Client: Which surface of the target does this nanobody cover? The target is a DUF4192 family protein from Tessaracoccus antarcticus.

Target sequence: MLLSRHVACDDQPGSDPTELALLLQDEELFGEVLAQLSTSSAERLRPRLAAARRVSDDTVAPNVLALLVLACWLDGEGAQQSDCLGQLESLDPCHPLMPLLVAMHHKAAPPGIWDL

Starting nanobody: QVQLVESGGGSVQAGGSLRLSCVASGDILSIKNMGWFRQAPGKEREGVAALNTVFDVTYYADSVKGRFTVSLDNAKNTVYLQMNSLKPEDTALYYCAASTRWPLHPLKPSKYDYWGQGTQVTVSA

The two are predicted to dock like this:
């Protein structure tokens, strides 16, 4: 479907950041990307989400940022994780994932628990 | 396969308290969220309270905030709903539910895969 090129394995180029950012505004497609995030997929998905963030305006950015915070946590990018969480808090402090993302940050939880 | 068994329902006067329990069994390690839902006659099923089993993050419907508390006892694989200051409008069939996914909306019934049989709560004026 439309998401396949955005979540595909690393050897498949073609993820368009603008397309990804816009697709994440659809609740079902957001949930599918969320379901694909794991400690094994974060290495390929984090850069795609970061590119999507860079092309996002303030109305589009919160959903991209929410997934990017999670991807950074899974990929071990603590500095980027903290920065993205701060941006999300500024833009949409009531984002549905905010309670989970804040809890992961405060507890310094190891990313492996996501995959259990 | 996850099995959920509720208990603790009953009748109580307004202002009273009840504690519901839900024992989970089967493939419980796959559970990411557990929640309590309720359905009054002629109404759609609605989310009441939920928690994420990994981070213990809790969620509440606005109508129950400050009155209801959801908690988890991992040793007993049991989720509880403590209901205080009960009102007649809390009268409903209460369901325990579990999801094996990380739901964006933890209080939406459509995000839950496994359901208990329900336990009746009746609050008289």
């Amino acid at each position: 479907m439309l998401l396949s090129r955005h979540v595909a394995c690393d050897d498949q180029p073609g993820s368009d950041p603008t397309e990804l950012a816009l697709l994440l505004q659809d609740e079902e497609l957001f949930g599918e990307v969320l379901a694909q995030l794991s400690t094994s997929s974060a290495e390929r998905l984090r850069p795609r989400l970061a590119a999507a963030r860079r092309v996002s305006d303030d109305t589009v950015a919160p959903n991209v940022l929410a997934l990017l915070v999670l991807a950074c946590w899974l990929d071990g990018e603590g500095a980027q994780q903290s920065d993205c969480l701060g941006q999300l808090e500024s833009l949409d402090p009531c984002h549905p994932l905010m309670p989970l993302l804040v809890a992961m940050h405060h507890k310094a939880a190891p990313p492996g628990i996501w995959d259990l | 396969q996850v099995q959920l068994v509720e208990s603790g329902g009953g009748s109580v006067q307004a202002g009273g308290s009840l504690r519901l329990s839900c024992v989970a069994s089967g493939d419980i390690l796959s559970i990411k969220n557990m929640g309590w839902f309720r359905q009054a006659p002629g109404k759609e099923r609605e989310g009441v309270a939920a928690l994420n089993t990994v981070f213990d993050v809790t969620y509440y419907a606005d109508s129950v905030k400050g009155r209801f508390t959801v908690s988890l006892d991992n040793a007993k694989n049991t989720v509880y709903l403590q209901m205080n200051s009960l009102k007649p409008e809390d009268t409903a069939l209460y369901y325990c539910a579990a999801s094996t996914r990380w739901p964006l909306h933890p209080l939406k019934p459509s995000k839950y895969d496994y359901w208990g049989q329900g336990t009746q709560v009746t609050v008289s004026a």

Consultant: It covers a largely hydrophobic, mostly helical patch that includes the target's Phe30, Trp73, Pro99, Leu100, Met104, Ile113 and Trp114, along with the charged Glu27 and Lys107. Numbering is sequential along each chain and follows no antibody scheme. Every structure and binding outcome here is a computed prediction, not a measurement.

Client: With the starting design as the baseline, what does V57L do?

Consultant: Predicted affinity is about the same. The binder's Val57, in CDR2, rests against the target's Pro99, and leucine reaches Leu100 and Ala103 as well. The wider contact brings no clear gain, so valine stays.

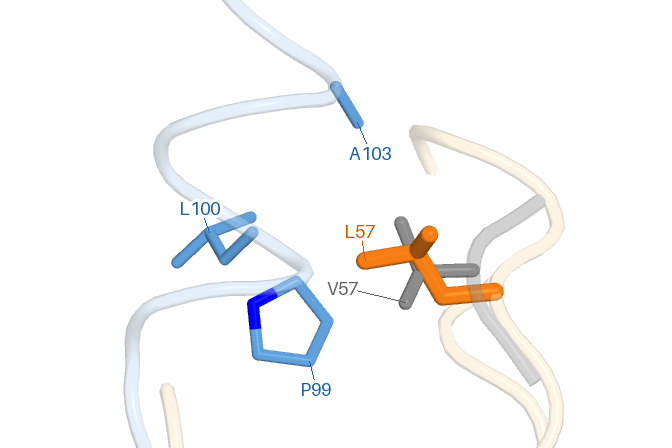
V57L beside the target's Pro99, Leu100 and Ala103, with the old side chain gray, the new one orange and target residues blue. Dashes in these pictures mark polar contacts in a single prediction; the description keeps to bonds found in a majority of the models.

Client: And V57I?

Consultant: It is expected to neither help nor hurt. Isoleucine also meets the target's Pro99, Leu100 and Ala103, while the binder's Phe55 gains contact with the target's Lys107. The site seems to accept similar aliphatic side chains equally well, and the baseline is unchanged.

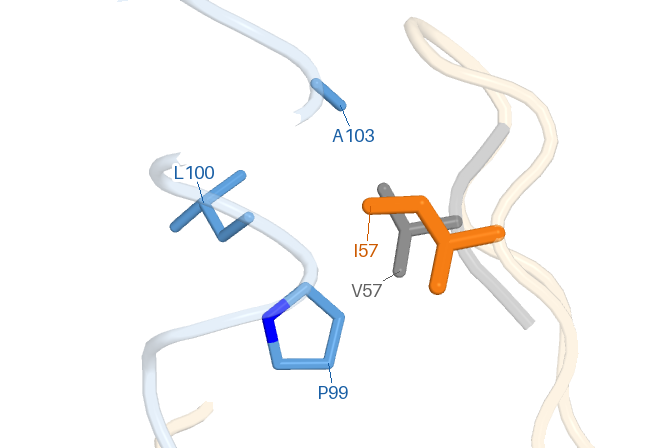
V57I with the target's Pro99, Leu100 and Ala103.

Client: How does V54A+F55Q+W102F fare?

Consultant: It is predicted to impair binding severely. In the baseline's CDR2, Val54 touches the target's Ile113, and Phe55 nestles among Trp73, Leu100, Met104, Ala109 and Ile113. The binder's Trp102, in CDR3, lies against the target's Leu100 and Trp114. The mutant cannot be placed reliably. Lost hydrophobic surface is a plausible cause, but no single substitution can be blamed.

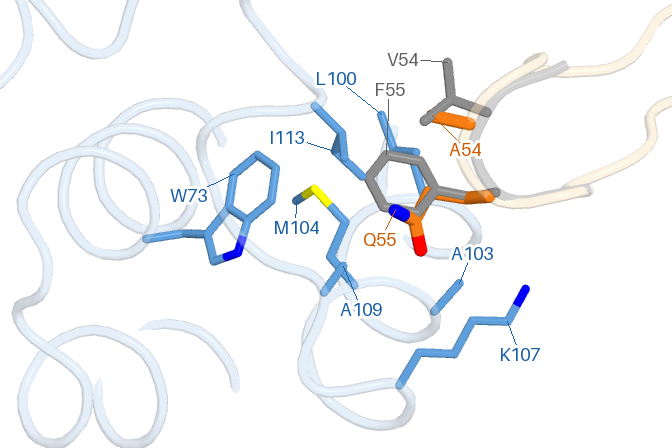
V54A and F55Q near the target's Trp73, Leu100, Met104 and Ile113.

Client: What about Y59R?

Consultant: Predicted affinity is far lower, and no dependable complex emerges. The binder's Tyr59, in CDR2, sits against the target's Pro99. Aromatic rings pair well with proline, and a flexible, charged arginine is probably a poor replacement on that nonpolar surface.

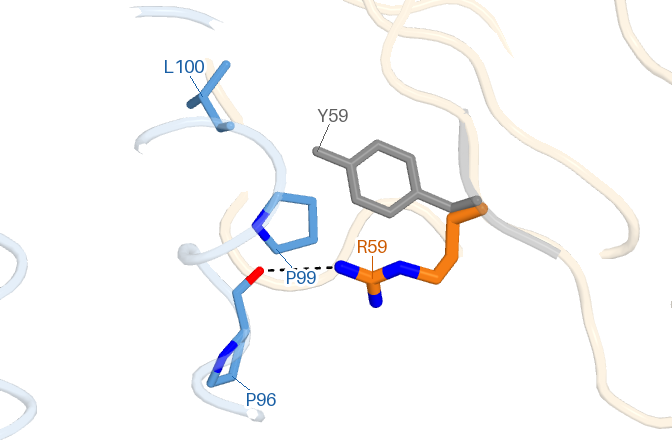
Y59R with the target's Pro96, Pro99 and Leu100.

Client: What happens with V57W?

Consultant: That is expected to hurt badly. The binder's valine fits against the target's Pro99, but with tryptophan the binding position becomes uncertain. Since leucine and isoleucine are tolerated, the likely problem is a ring system too bulky for the space beside this helix.

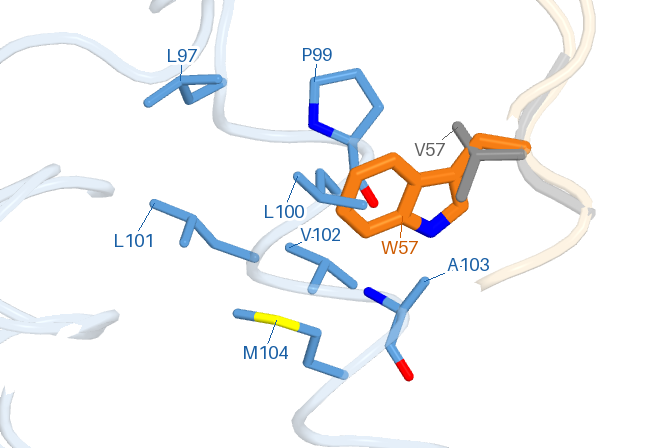
V57W overlaid on the baseline's pose, near the target's Pro99, Leu100 and Ala103.

Client: And F55S?

Consultant: Predicted affinity falls steeply, leaving no credible bound arrangement. A small, polar serine cannot cover the target's Trp73, Leu100, Met104 and Ile113 as the phenyl ring does. As this is a lone substitution, it points to the binder's Phe55 as a hydrophobic anchor.

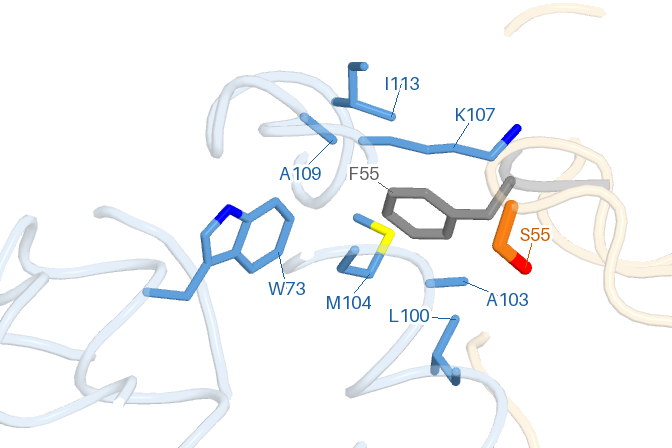
F55S amid the target's Trp73, Leu100, Met104 and Ile113.

Client: What does D56G do?

Consultant: It leaves predicted binding essentially unchanged. The binder's Asp56, in CDR2, only grazes the target's Lys107, and glycine makes no lasting contact. There seems to be little to lose here in this baseline, which keeps its aspartate.

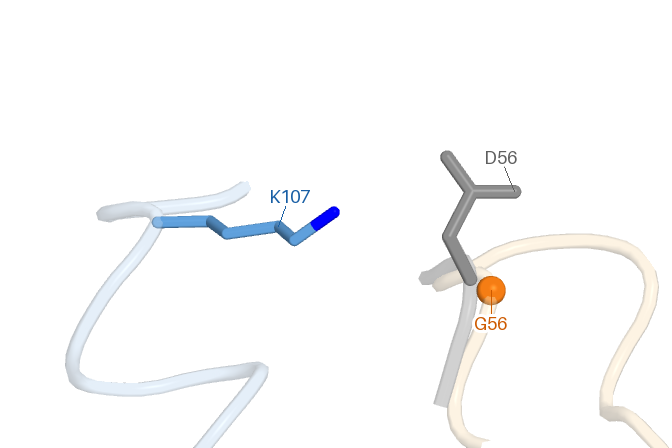
D56G beside the target's Lys107.

Client: How about L29I+F55S+Y59F?

Consultant: This mutant is predicted to impair binding greatly, and it has no trustworthy placement. The binder's Leu29, in CDR1, has no persistent contact to begin with, while Y59F removes the hydroxyl from the ring on the target's Pro99. F55S is already very damaging alone, so the result says little about its companions.

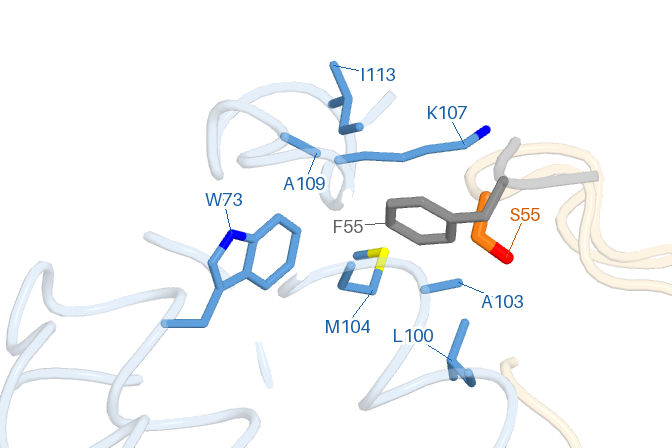
F55S, from the combined mutant, with the target's Trp73, Leu100, Met104 and Ile113.

Client: What is the prediction for W102Y?

Consultant: It is expected to help. The binder's tyrosine gives up tryptophan's contact with the target's Leu100, but stays against Trp114 and adds a hydrogen bond to that residue's backbone. Elsewhere, the binder's Phe55 trades the target's Ala109 for Trp114, and its Asp56 forms a salt bridge with the target's Lys107. A ring that both packs and hydrogen-bonds may suit this spot better. W102Y joins the baseline.

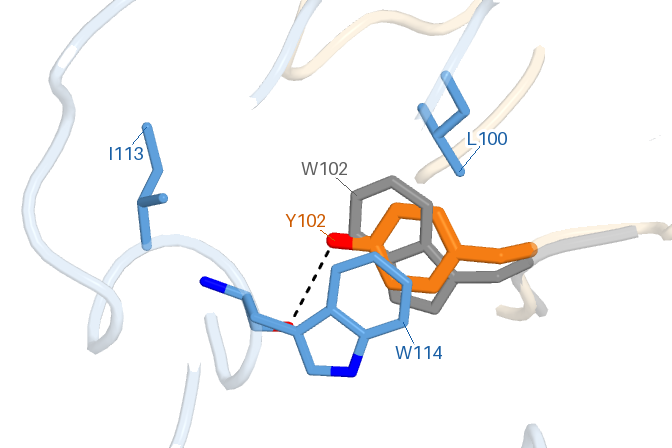
W102Y with the target's Leu100, Ile113 and Trp114.

Client: What does F55L do on that baseline?

Consultant: Predicted affinity is lower. Leucine still touches the target's Leu100, Met104 and Ile113 and makes a backbone hydrogen bond to Lys107, but loses Trp73 and Trp114. The salt bridge from the binder's Asp56 goes too. Hydrophobicity alone seems insufficient, perhaps because it takes a broad ring to reach the tryptophans.

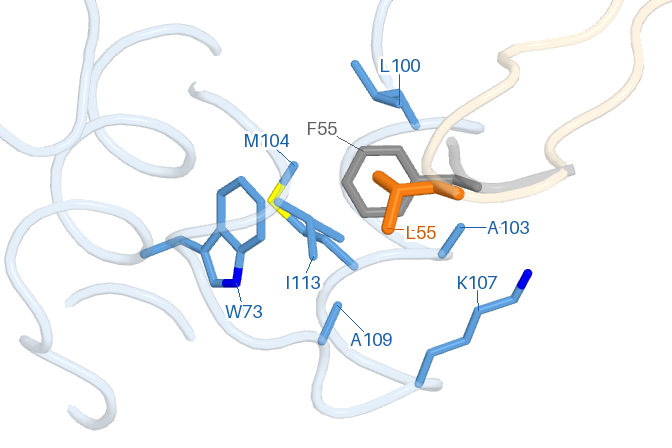
F55L among the target's Trp73, Leu100, Met104 and Ile113.

Client: And L29S+L104A+H105G?

Consultant: Together they are expected to hurt a great deal. In the baseline, Leu29 only brushes the target's Leu116. In CDR3, the binder's Leu104 packs against the target's Phe30, Pro96 and Leu97, while its His105 hydrogen-bonds to the target's Glu27 and touches Pro96. The mutant yields no convincing complex. Trimming the CDR3 side chains is the likelier cause, though the effects cannot be separated.

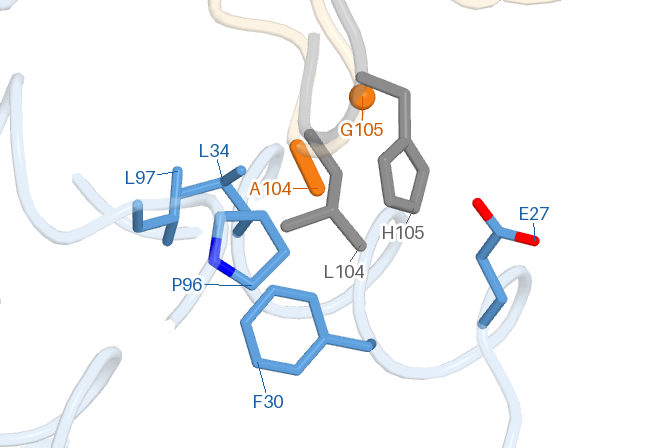
L104A and H105G near the target's Glu27, Phe30, Pro96 and Leu97.

Client: What about K111E?

Consultant: It is predicted to improve binding. The binder's Lys111, in CDR3, forms a salt bridge with the target's Glu28, whereas glutamate has no consistent contact. Losing a salt bridge does not account for a gain, so the contacts leave this unexplained. The baseline now carries W102Y+K111E.

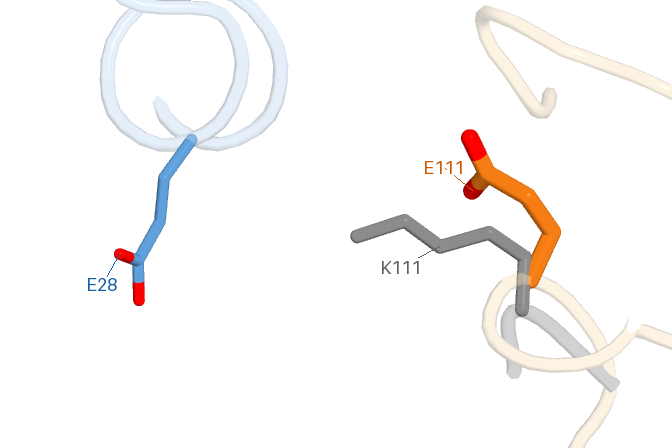
K111E beside the target's Glu28.

Client: How does F55V compare?

Consultant: Predicted affinity is much lower. Valine touches only the target's Ala103, giving up the whole cluster of Trp73, Leu100, Met104, Ile113 and Trp114, plus the backbone hydrogen bond to Lys107. The binder's Val57 also loses the contact it has in this baseline with the target's Leu100. As with serine and leucine, the side chain appears too small for the site.

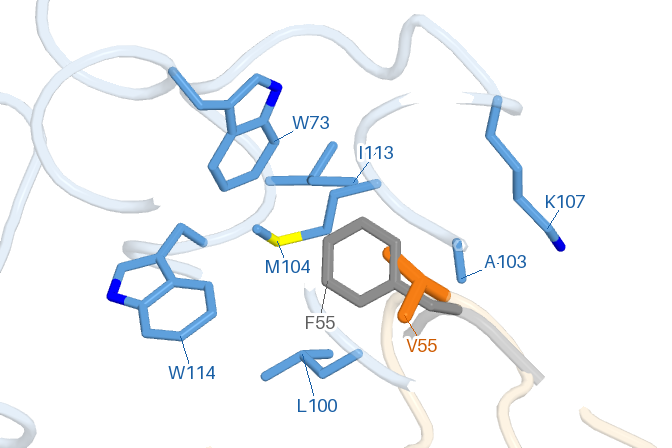
F55V with the target's Trp73, Ala103, Met104 and Trp114.

Client: What does N33Y bring?

Consultant: It is expected to hurt. The binder's Asn33, in CDR1, makes no regular contact, and tyrosine merely skims the target's Leu100. Meanwhile, the binder's Val57 loses that same leucine, and its Tyr102 loses the hydrogen bond to the target's Trp114 backbone. The added bulk may unsettle neighboring loops while offering little itself.

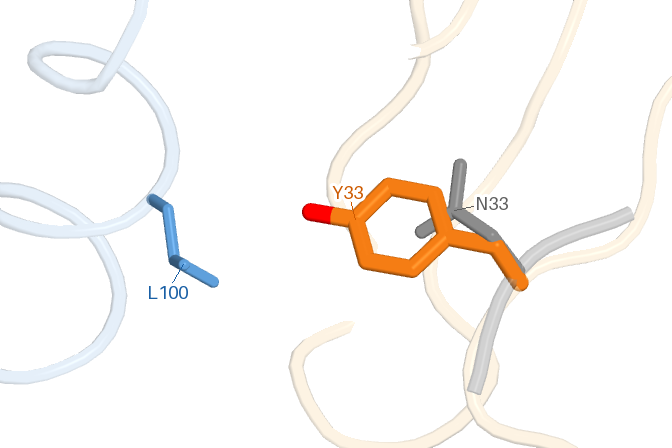
N33Y near the target's Leu100.

Client: And N52Q+P103V+K108R?

Consultant: Predicted affinity is higher. In CDR2, the binder's Gln52 settles against the target's Leu100, which asparagine hardly reaches. In CDR3, Arg108 turns lysine's faint contact in this baseline into a salt bridge with the target's Glu27. The binder's Val103 lightly touches the target's Leu97, as proline does, and also Leu34.

The binder's Tyr102 gains contact with that Leu34, while its Lys32 loses a hydrogen bond to the target's Leu116 backbone. Longer reach at positions 52 and 108 may contribute, but no substitution can be credited alone. All three enter the baseline.

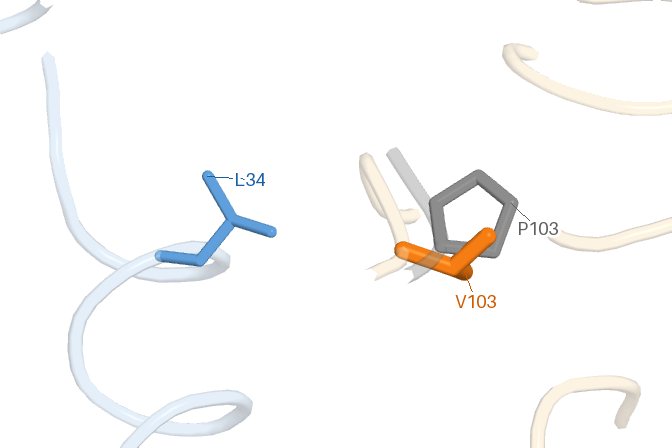
P103V, from the combined mutant, beside the target's Leu34.

Client: What happens with Y59W?

Consultant: It is predicted to impair binding. Tryptophan lies on the target's Pro99 just as tyrosine does, and the binder's Lys32 even regains its hydrogen bond to the target's Leu116. The contacts do not explain the decline, though with the arginine result it suggests a preference for tyrosine's size and shape.

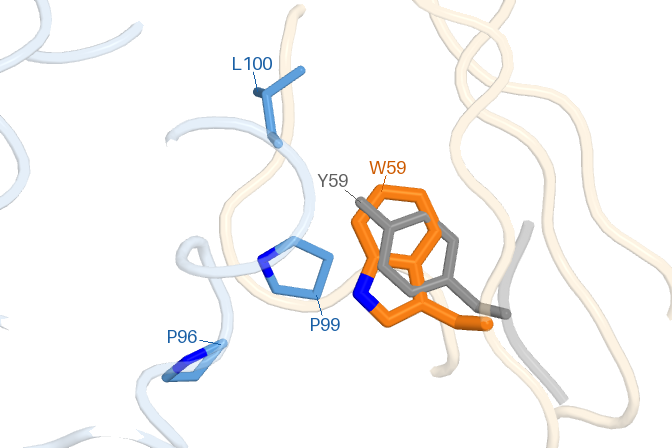
Y59W with the target's Pro96, Pro99 and Leu100.

Client: How about V57G?

Consultant: Predicted affinity drops sharply. The binder's valine packs against the target's Pro99 and Leu100, whereas glycine only brushes Pro99 and Ala103. It probably leaves a gap and may loosen the loop. Taken with leucine, isoleucine and tryptophan, this suggests that the site suits a medium-sized aliphatic side chain.

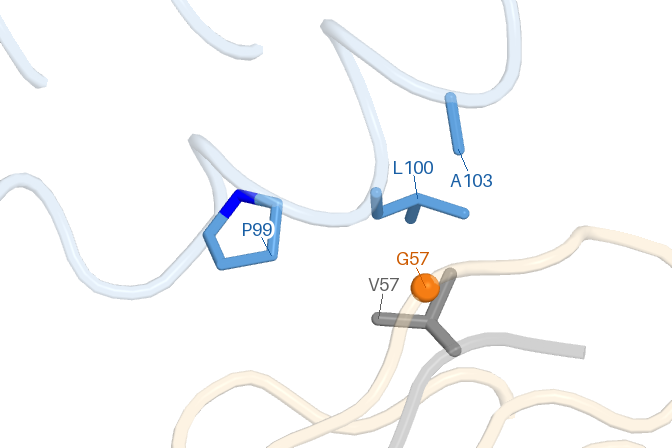
V57G near the target's Pro99, Leu100 and Ala103.

Client: And V103I?

Consultant: No real change in binding is predicted. Like valine, isoleucine makes only glancing contact with the target's Leu34 and Leu97, so the extra carbon seems to add little. The binder's Lys32 recovers its hydrogen bond to the target's Leu116 without evident benefit. Valine stays.

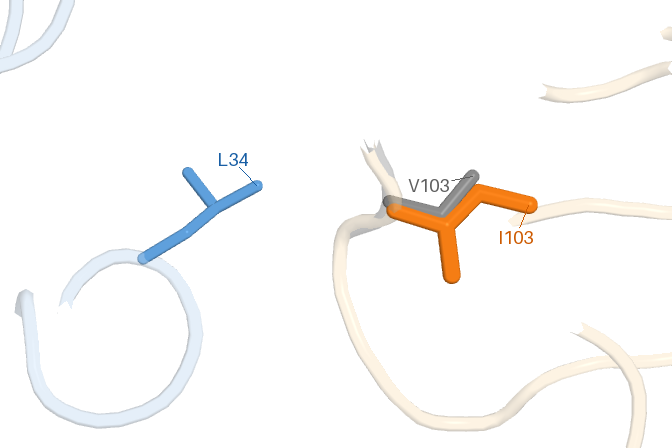
V103I beside the target's Leu34.

Client: Which design comes out best overall?

Consultant: The one carrying N52Q+W102Y+P103V+K108R+K111E. Its predicted affinity is far higher than the starting design's, and its interface is modelled with confidence.

Final sequence: QVQLVESGGGSVQAGGSLRLSCVASGDILSIKNMGWFRQAPGKEREGVAALQTVFDVTYYADSVKGRFTVSLDNAKNTVYLQMNSLKPEDTALYYCAASTRYVLHPLRPSEYDYWGQGTQVTVSA

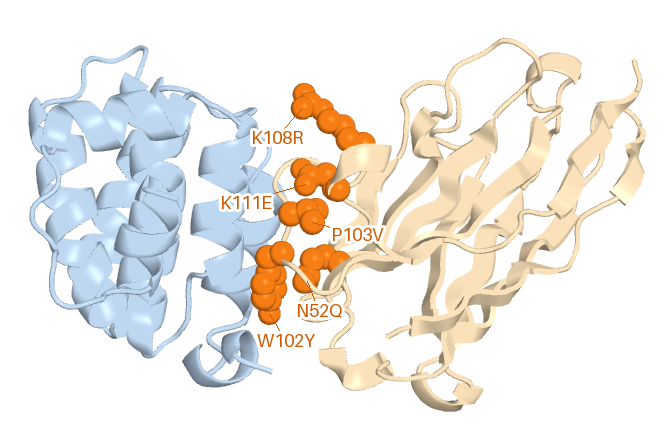
The whole final complex, with the target pale blue, the binder pale orange and side chains that differ from the start as orange spheres.

Client: So what does this target want from a binder?

Consultant: The predictions favor a closely fitted hydrophobic core with polar contacts around it. In the binder's CDR2, they favor phenylalanine at 55, spanning the target's Trp73, Leu100, Met104, Ile113 and Trp114. Position 57 takes valine, leucine or isoleucine, and 59 prefers tyrosine, both against the target's Pro99.

In CDR3, tyrosine is favored at 102, where it packs against the target's Trp114 and hydrogen-bonds to its backbone. Glutamate is preferred to lysine at 111, for reasons that remain unclear.

Other positions are supported only by contacts and combined mutants. The binder's Gln52 and Val54 cover the target's Leu100 and Ile113, its Leu104 supplies a hydrophobic side chain for the target's Phe30, Pro96 and Leu97, and its His105 and Arg108 offer a hydrogen bond and a positive charge to the target's Glu27.

The predictions argue against smaller or polar side chains at binder position 55, glycine or tryptophan at 57, arginine or tryptophan at 59, and tyrosine at 33. They also caution against shrinking the side chains at 104 and 105.